# Antibody Fv mutations against a Chloropicon NAC alpha-like protein

Target, the nascent polypeptide-associated complex subunit alpha-like UBA domain-containing protein from Chloropicon: MGSHEGEVRDDSNKESQQAAQALERVTDHVEERQLDENKVHKAMVALAEADKANREAQRKREKELAAVKISAEDVEVIANEFAIDKKAAELRLREMKGDLEAALKSYFD

Starting Fv, with heavy (HC) and light (LC) chains each numbered sequentially: VH: EVQLVESGGGLIQPGGSLRLSCAASGLTLSKYIMHWVRQAPGKGLEWVSVLVSSSYIRYADSVKGRFTISRNNSKNTLYLQMNSLRAEDTAIYYCARHETPHKVSWGQGTLVTVSS VL: DIQMTQSPSSVSASVGDRVTITCRASQGISKYLAWYQQKPGKAPQLLIYAASSLQSGVPPRFSGSGSGTDFTLTITSLQPEDFASYYCQQTKALLRLTFGGGTKVEIK

Here is the predicted structure of the unmutated complex.
Amino acid sequence: MGSHEGEVRDDSNKESQQAAQALERVTDHVEERQLDENKVHKAMVALAEADKANREAQRKREKELAAVKISAEDVEVIANEFAIDKKAAELRLREMKGDLEAALKSYFD
Amino acid sequence: EVQLVESGGGLIQPGGSLRLSCAASGLTLSKYIMHWVRQAPGKGLEWVSVLVSSSYIRYADSVKGRFTISRNNSKNTLYLQMNSLRAEDTAIYYCARHETPHKVSWGQGTLVTVSS
Amino acid sequence: DIQMTQSPSSVSASVGDRVTITCRASQGISKYLAWYQQKPGKAPQLLIYAASSLQSGVPPRFSGSGSGTDFTLTITSLQPEDFASYYCQQTKALLRLTFGGGTKVEIK
């Protein structure tokens, strides 16, 4: 049992290492397969959650923008001064909270 | 071709009133930002007022409460009603607009002289 | 308000001289600056827009440079018809027309 029992213990260690190695191989195979399937599933769920969150954020933004009080005359002037579509001018004015000066400045560098 | 023609200038006593007109052709005034600018004899250019819409009108501090900018859409004419006139209001008055965001175009101007 | 500071207020020069006029904006205006020439009894006439673009019909001896806050008008060979007043104007703020104080170019 001497220090060569350390090598016999090393042989006992070898048996323990072989058992650990075998368990590790089985565990690695199952974990690798589960990790791949879990990664795909998590990616799909994350994509769906991101899409849902984007749609909810867009609806909230559209609601907030629609509530902004704006002047139709101001929209007309922005559209004509910059030669742009009225819908684009209206959106910009709403984004600037109805502030005409801020809206006009936003078209410049 | 767009043209801006100012009129209504003249000689008036201090405390008097005068209305300037700017007749436009080649554009619909109600669709554009319109300005009044003045130049005292031998002096620089001074912005007076802007009209964008019924909801956006602004004045220089020097004229606020005394001058009123307005327009008549059917006549396509911009106005400057000047009340409580002072000697320092003596100037050539121009109407002006942005031809493009980079360019301003002017009328020929109309002279207002405020003197005893 | 964007304030425009123009210098010098006057220049005495001879025909053939190079004249340089400067204009400073109180805040960044990118390239949105115009230069005007005004002769006595006349409305201002556009020389340069967008800091450096010559208006149609303007002689090539006129040039503009600068961006941001500091701008220059240069006349490379002064001609008799160039004795006039010159003004800069920021064109970034559409709701306010603000001008430099002007530069009178006179015969020496």
């Amino acid at each position: 049992m001497g220090s060569h029992e350390g090598e016999v213990r090393d042989d006992s260690n070898k048996e323990s290492q072989q058992a650990a190695q075998a368990l590790e191989r089985v565990t690695d195979h199952v974990e690798e397969r589960q990790l791949d399937e879990n990664k795909v599933h998590k990616a799909m769920v994350a994509l769906a959650e991101a899409d849902k969150a984007n749609r909810e954020a867009q609806r909230k933004r559209e609601k907030e923008l629609a509530a902004v009080k704006i002047s139709a005359e101001d929209v007309e002037v922005i559209a004509n001064e910059f030669a742009i579509d009225k819908k684009a001018a209206e959106l910009r004015l709403r984004e600037m909270k109805g502030d005409l000066e801020a809206a006009l400045k936003s078209y410049f560098d | 071709e767009v043209q801006l023609v100012e009129s209504g200038g003249g000689l008036i006593q201090p405390g008097g009133s005068l209305r300037l007109s700017c007749a436009a052709s080649g554009l619909t005034l109600s669709k554009y930002i319109m300005h009044w600018v003045r130049q005292a004899p031998g002096k620089g250019l001074e912005w007076v007022s802007v009209l964008v819409s019924s909801s956006y009108i602004r004045y220089a501090d020097s004229v606020k409460g005394r001058f009123t900018i307005s327009r008549n859409n059917s006549k396509n004419t911009l106005y400057l009603q000047m009340n409580s006139l002072r000697a320092e209001d003596t100037a050539i008055y121009y109407c002006a607009r942005h031809e493009t965001p980079h360019k301003v175009s002017w009328g020929q101007g109309t002279l207002v002289t405020v003197s005893s | 308000d964007i304030q425009m500071t123009q210098s010098p207020s006057s220049v005495s020069a001879s025909v053939g001289d190079r004249v340089t006029i400067t204009c400073r904006a109180s805040q960044g205006i990118s390239k949105y600056l115009a230069w005007y020439q005004q002769k006595p009894g006349k409305a201002p006439q556009l020389l340069i827009y967008a800091a450096s673009s010559l208006q149609s019909g303007v002689p090539p001896r006129f040039s503009g440079s600068g961006s941001g806050t500091d701008f220059t008008l240069t006349i490379t060979s002064l001609q008799p018809e160039d004795f006039a007043s010159y003004y800069c104007q920021q064109t970034k703020a559409l709701l306010r027309l603000t001008f430099g104080g002007g530069t009178k170019v006179e015969i020496k």

All structures and binding effects described here were computed, and none was measured experimentally.

## Trial 1

The mutations were Y to R at HC position 32, S to F at HC 53 and L to R at LC 94. HC Y32 had contacted target N80, HC S53 had touched target E73 and hydrogen-bonded to D74, and LC L94 had rested on target F82, L104 and F108.

The binder ended up with far worse predicted binding. No reliable pose emerged. Placing a charge against hydrophobic residues may have contributed, as may replacing the serine hydroxyl with a bulky ring.

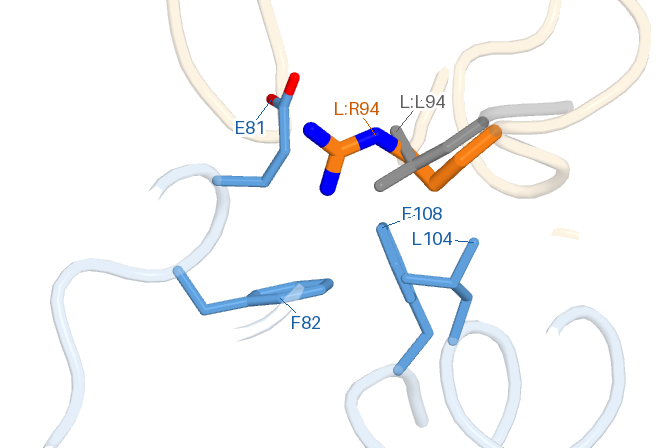
LC L94R overlaid on the earlier pose near target E81, F82, L104 and F108, with the old side chain gray, the new one orange and target residues blue. The close-ups each come from a single predicted structure, whose polar contacts are dashed; the description keeps to bonds found in a majority of the models.

## Trial 2

S to V at HC position 53 was paired with K to H at LC 92. HC S53 had bonded to target D74, while LC K92 had lain against target F108 and bonded to the D109 backbone.

This variant greatly underperformed the starting design in predicted binding. Its placement was uncertain. Valine cannot replace the hydroxyl's hydrogen bond, and histidine may have been too short to reach target D109.

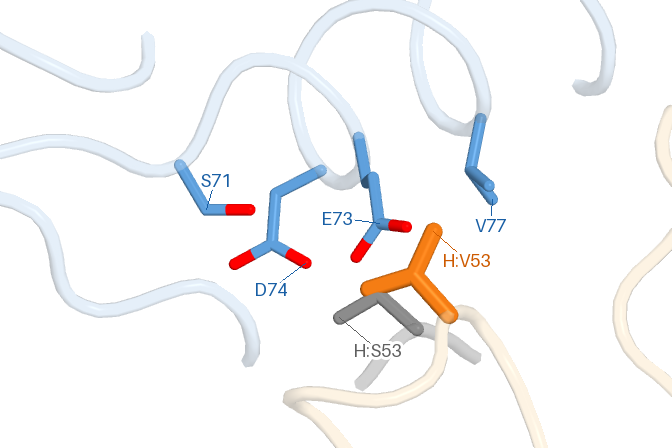
HC S53V overlaid on the earlier pose near target S71, E73, D74 and V77.

## Trial 3

The sole mutation was S to D at HC position 53, the CDR-H2 residue beside target E73 and D74.

A large predicted impairment followed. The complex could not be modelled confidently. Aspartate probably both removed a hydrogen-bond donor and repelled the two target carboxylates.

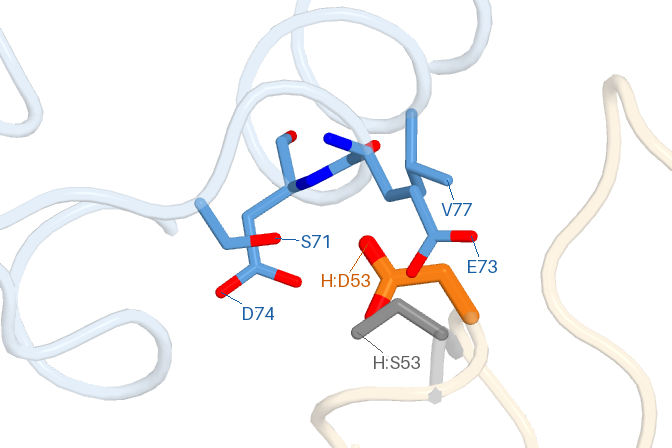
HC S53D overlaid on the earlier pose near target S71, E73, D74 and V77.

## Trial 4

This trial combined I to S at HC position 33, S to R at HC 54 and S to T at LC 30. HC I33 had contacted target V77 and E81, with a backbone hydrogen bond to E81. HC S54 had bonded to target E73, and LC S30 had grazed target D109.

Predicted affinity went down. HC S33 added a hydrogen bond to target E81 but lost the packing, HC R54 formed a salt bridge with target E73, and LC T30 remained peripheral. LC K92 also lost its bond to target D109. The new polar contacts apparently did not offset these losses.

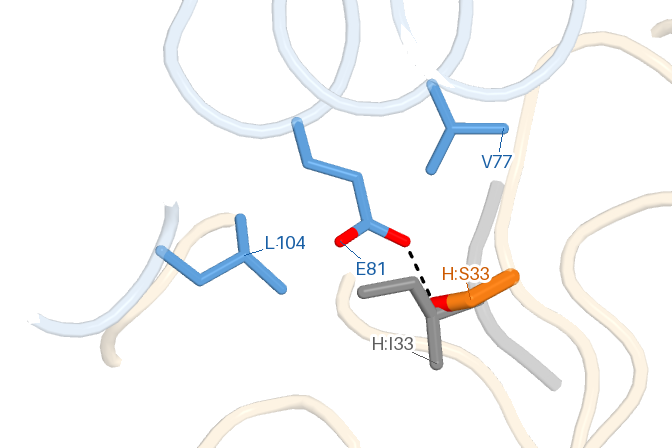
HC I33S with target V77, E81 and L104.

## Trial 5

The mutations were K to Y at HC position 31, P to F at HC 101 and K to W at LC 92. HC K31 had bonded through its backbone to target N80, HC P101 had touched target F82 and F108, and LC K92 had engaged target F108 and D109.

Together they severely hindered predicted binding. No dependable pose was found. Three aromatic side chains may have crowded the interface, but their effects were not separated.

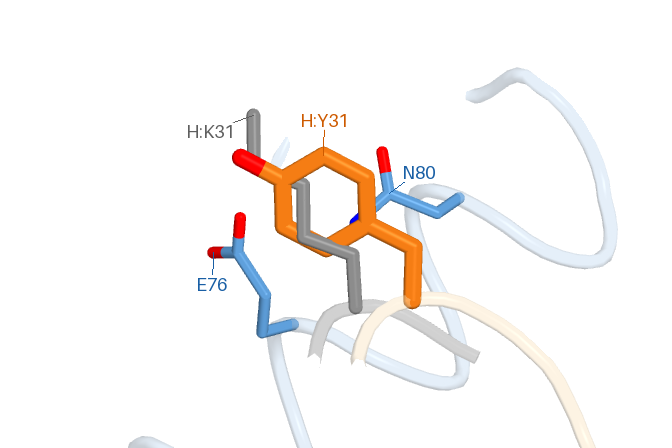
HC K31Y with target E76 and N80.

## Trial 6

I to V at HC position 33 shortened the CDR-H1 side chain that lay against target V77 and E81.

With this mutation, the predicted complex was much weaker. The binding mode was unresolved. The contacts did not explain so large an effect from one methyl group, especially as the serine-containing variant had fallen less.

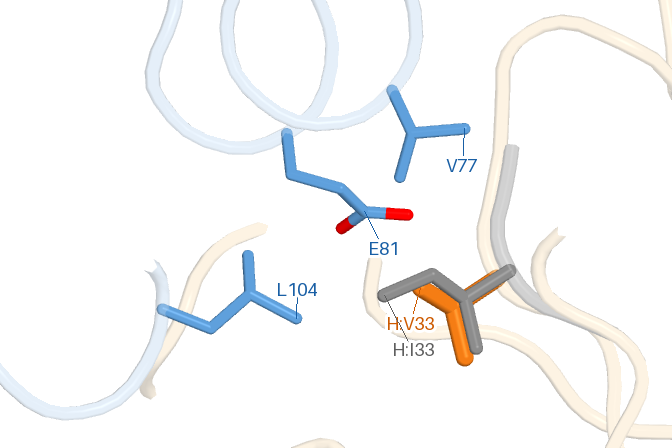
HC I33V with target V77, E81 and L104.

## Trial 7

V to I at HC position 52 enlarged a CDR-H2 residue touching target V77 and L100.

The binder ended up with better predicted binding and became the best design so far. HC I52 contacted target L100 and L104, HC Y56 bonded to target E101, and framework HC R71 formed a salt bridge with target E73. The HC I33 backbone bond to target E81 and the LC L95 contact with target L104 disappeared. The gain may have reflected this wider adjustment of the interface.

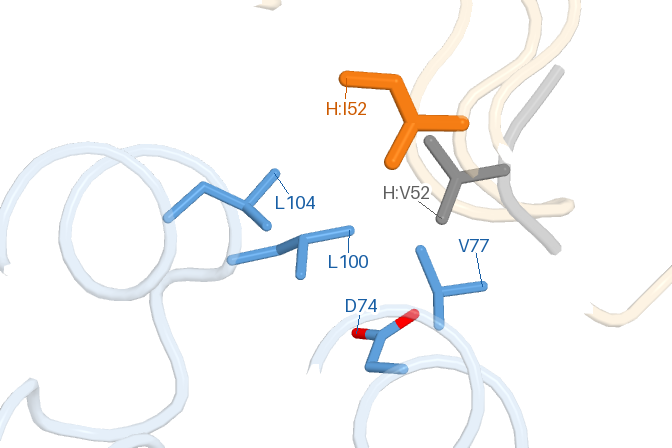
HC V52I with target D74, V77, L100 and L104.

## Trial 8

CDR-H3 received H to S at HC position 98 and T to N at HC 100. HC H98 had packed against and hydrogen-bonded to target E81, which HC T100 only brushed.

The variant outperformed the best design so far in predicted binding, and both mutations were carried forward. HC S98 kept the hydrogen bond without the packing, and HC N100 remained marginal. These contacts offered no clear explanation.

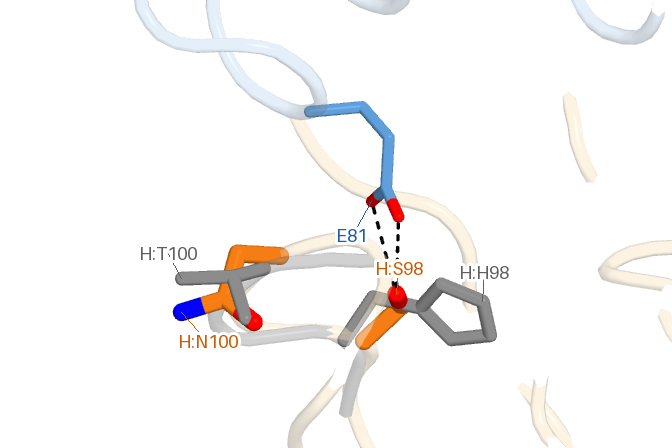
HC H98S and T100N with target E81.

## Trial 9

Y to W at HC position 32 changed the CDR-H1 ring resting on target N80.

No net effect on binding was predicted, and tyrosine was retained. HC W32 made the same contact, suggesting that either ring could cover this residue.

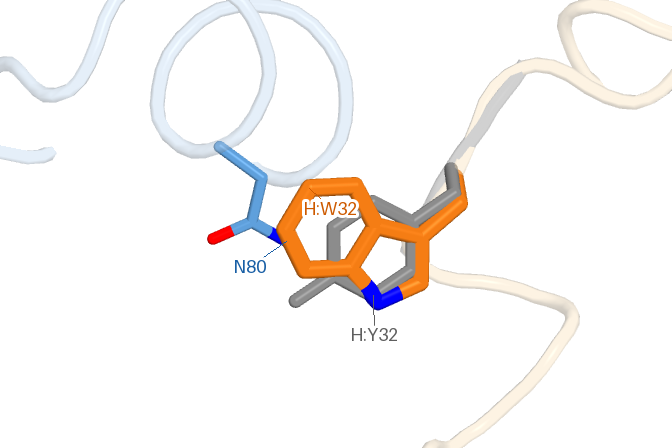
HC Y32W with target N80.

## Trial 10

The mutations were I to V at HC position 52, R to S at HC 58 and V to L at HC 104. HC I52 had contacted target L100 and L104, HC R58 had grazed target E101, and HC V104 had made no stable contact.

Predicted affinity rose, and this became the best design so far. The restored HC V52 touched target L100, while HC S58 and L104 had no persistent contacts. HC I33 and LC L95 gained packing on target L104, and HC S55 bonded to target D74. The benefit was probably indirect and could not be assigned to one mutation.

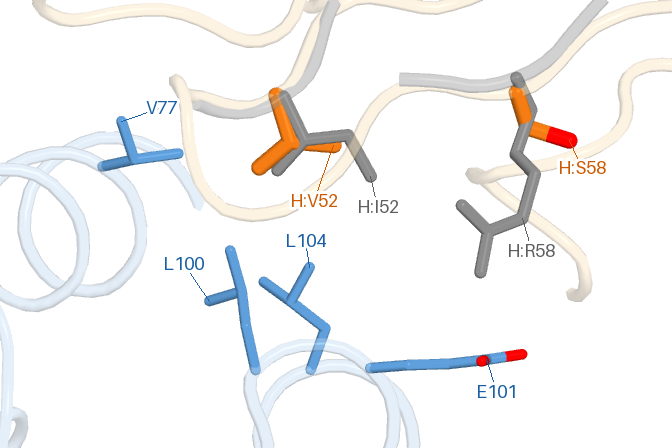
HC I52V and R58S with target V77, L100, E101 and L104.

## Trial 11

S to H at HC position 98 restored the original residue where serine had bonded to target E81.

The reversal was neutral for predicted binding, so serine stayed. HC H98 kept the bond and added packing, while LC S30 lost a bond to target D109. Either hydrogen-bonding side chain appeared adequate here.

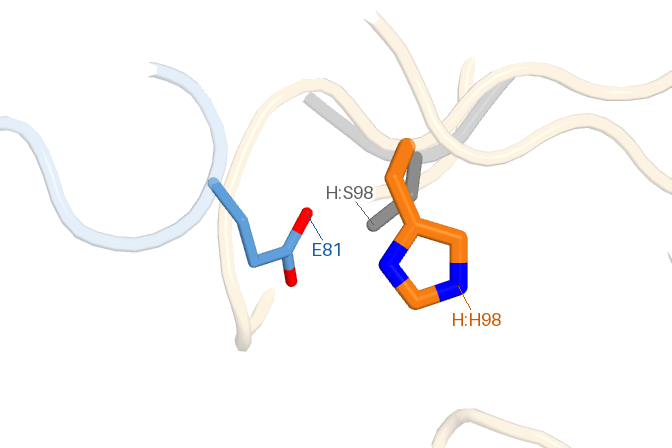
HC S98H with target E81.

## Trial 12

N to Y at HC position 100 replaced a residue at the fringe of target E81.

The predicted complex was about as tight as before, and the mutation was not kept. HC Y100 contacted target E81, F82 and A83, and HC H102 engaged target E81 and F82. However, HC P101 lost target E81, F82 and F108, so the loop seemingly traded one set of contacts for another.

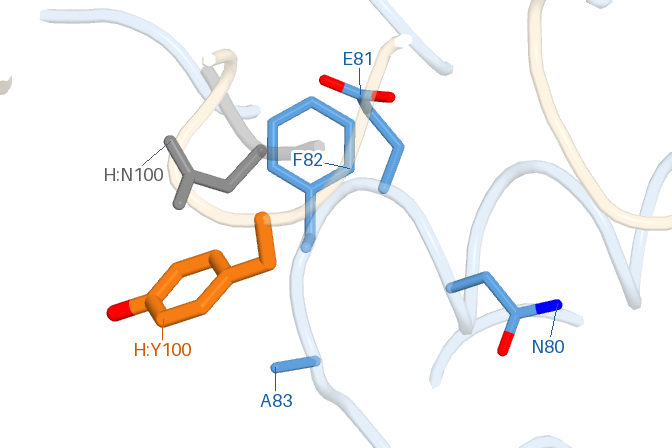
HC N100Y with target N80, E81, F82 and A83.

## Trial 13

This trial combined K to R at HC position 31, S to G at HC 55 and Y to L at LC 32. HC K31 had engaged target E76 and N80, HC S55 had bonded to target D74, and LC Y32 had rested on target F108.

Predicted binding ended up far worse than for the best design so far. No trustworthy pose resulted. Loss of the serine hydroxyl or of the aromatic pairing was a plausible cause, though neither was isolated.

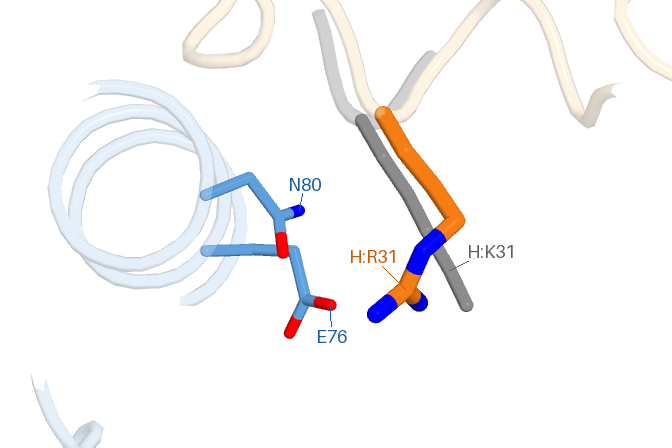
HC K31R overlaid on the earlier pose near target E76 and N80.

## Trial 14

S to E at HC position 53 replaced the serine that touched target E73 and bonded to D74.

This variant fell far short of the best design so far in predicted binding. Its pose was undetermined. All four replacements tried here lacked the small hydroxyl, suggesting that it mattered, and glutamate probably added charge repulsion.

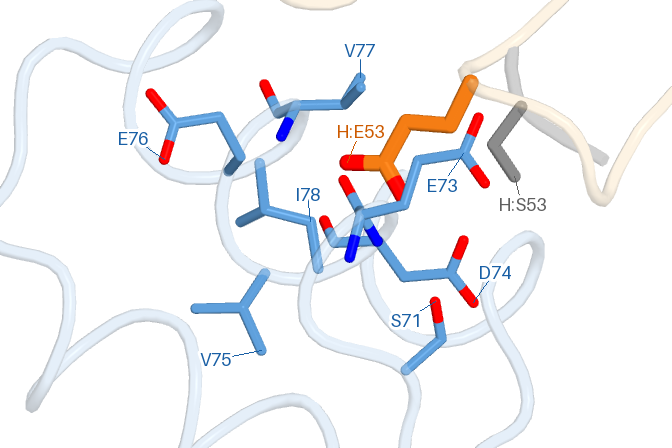
HC S53E overlaid on the earlier pose near target S71 and E73 through I78.

## Trial 15

The mutations were Y to F at HC position 56, Y to D at LC 32 and L to K at LC 94. HC Y56 had contacted target E101, LC Y32 target F108, and LC L94 target L104 and F108.

Predicted binding was impaired. HC F56 kept its contact, but LC D32 left the target and LC K94 retained only target F108. HC V52 gained target L104, while LC S30 and K92 lost their bonds to target D109. Charged side chains probably suited this hydrophobic patch poorly.

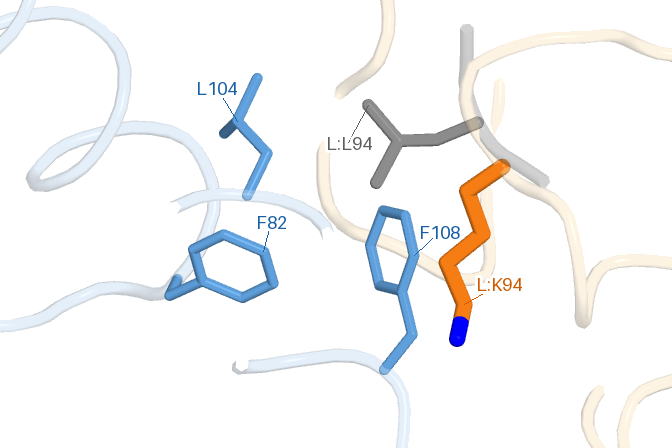
LC L94K with target F82, L104 and F108.

## Trial 16

The mutations were S to T at HC position 30, I to F at HC 33 and Y to H at LC 32. HC S30 had grazed target V77, HC I33 had contacted target V77, E81 and L104, and LC Y32 had touched target F108.

Predicted affinity dropped. HC F33 and LC H32 kept their predecessors' partners, HC T30 stayed peripheral, and LC L94 gained target F82. LC S30 and K92 again lost their bonds to target D109, which may have contributed.

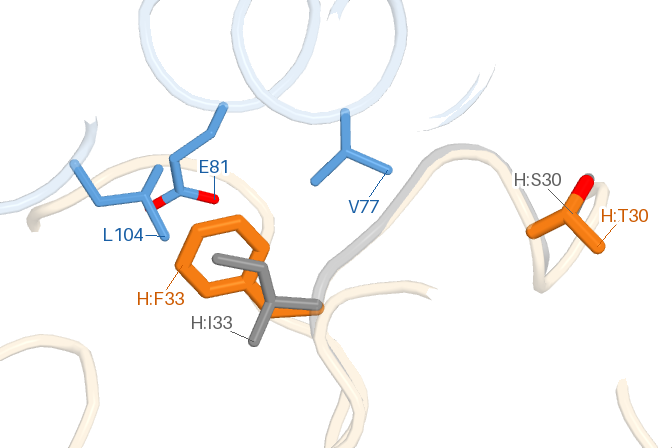
HC I33F and S30T with target V77, E81 and L104.

## Final design

The best design overall came from trial 10: VH: EVQLVESGGGLIQPGGSLRLSCAASGLTLSKYIMHWVRQAPGKGLEWVSVLVSSSYISYADSVKGRFTISRNNSKNTLYLQMNSLRAEDTAIYYCARSENPHKLSWGQGTLVTVSS VL: DIQMTQSPSSVSASVGDRVTITCRASQGISKYLAWYQQKPGKAPQLLIYAASSLQSGVPPRFSGSGSGTDFTLTITSLQPEDFASYYCQQTKALLRLTFGGGTKVEIK

It differed from the start by R to S at HC position 58, H to S at HC 98, T to N at HC 100 and V to L at HC 104. Its predicted binding was far better, with a confidently modelled interface.

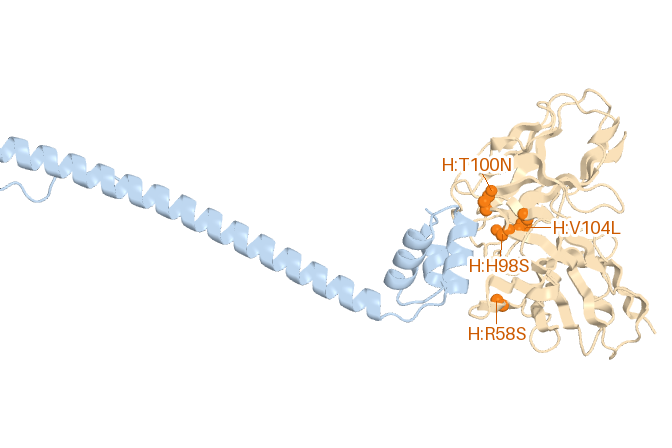
The final complex, with the target pale blue, the binder pale orange and side chains that differ from the start as orange spheres.

## What the predictions favored

At acidic target E73 and D74, the predictions favored small hydrogen-bond donors: serines at HC 53, 54 and 55, supported by the HC R71 salt bridge. At target E81, either serine or histidine served at HC 98, and target N80 accepted tyrosine or tryptophan at HC 32.

The hydrophobic surface of target V77, F82, L100, L104 and F108 was best matched by HC I33, valine or isoleucine at HC 52, HC P101, and LC Y32, L94 and L95. LC S30 and K92 held target D109, and every variant seen to lose the K92 bond had weaker predicted binding.

The predictions argued against replacing HC S53, particularly with an acid, and against changing HC I33. Less directly, they disfavored charges at LC 32 or 94 and several bulky substitutions at once. Added contacts alone did not ensure better predicted binding.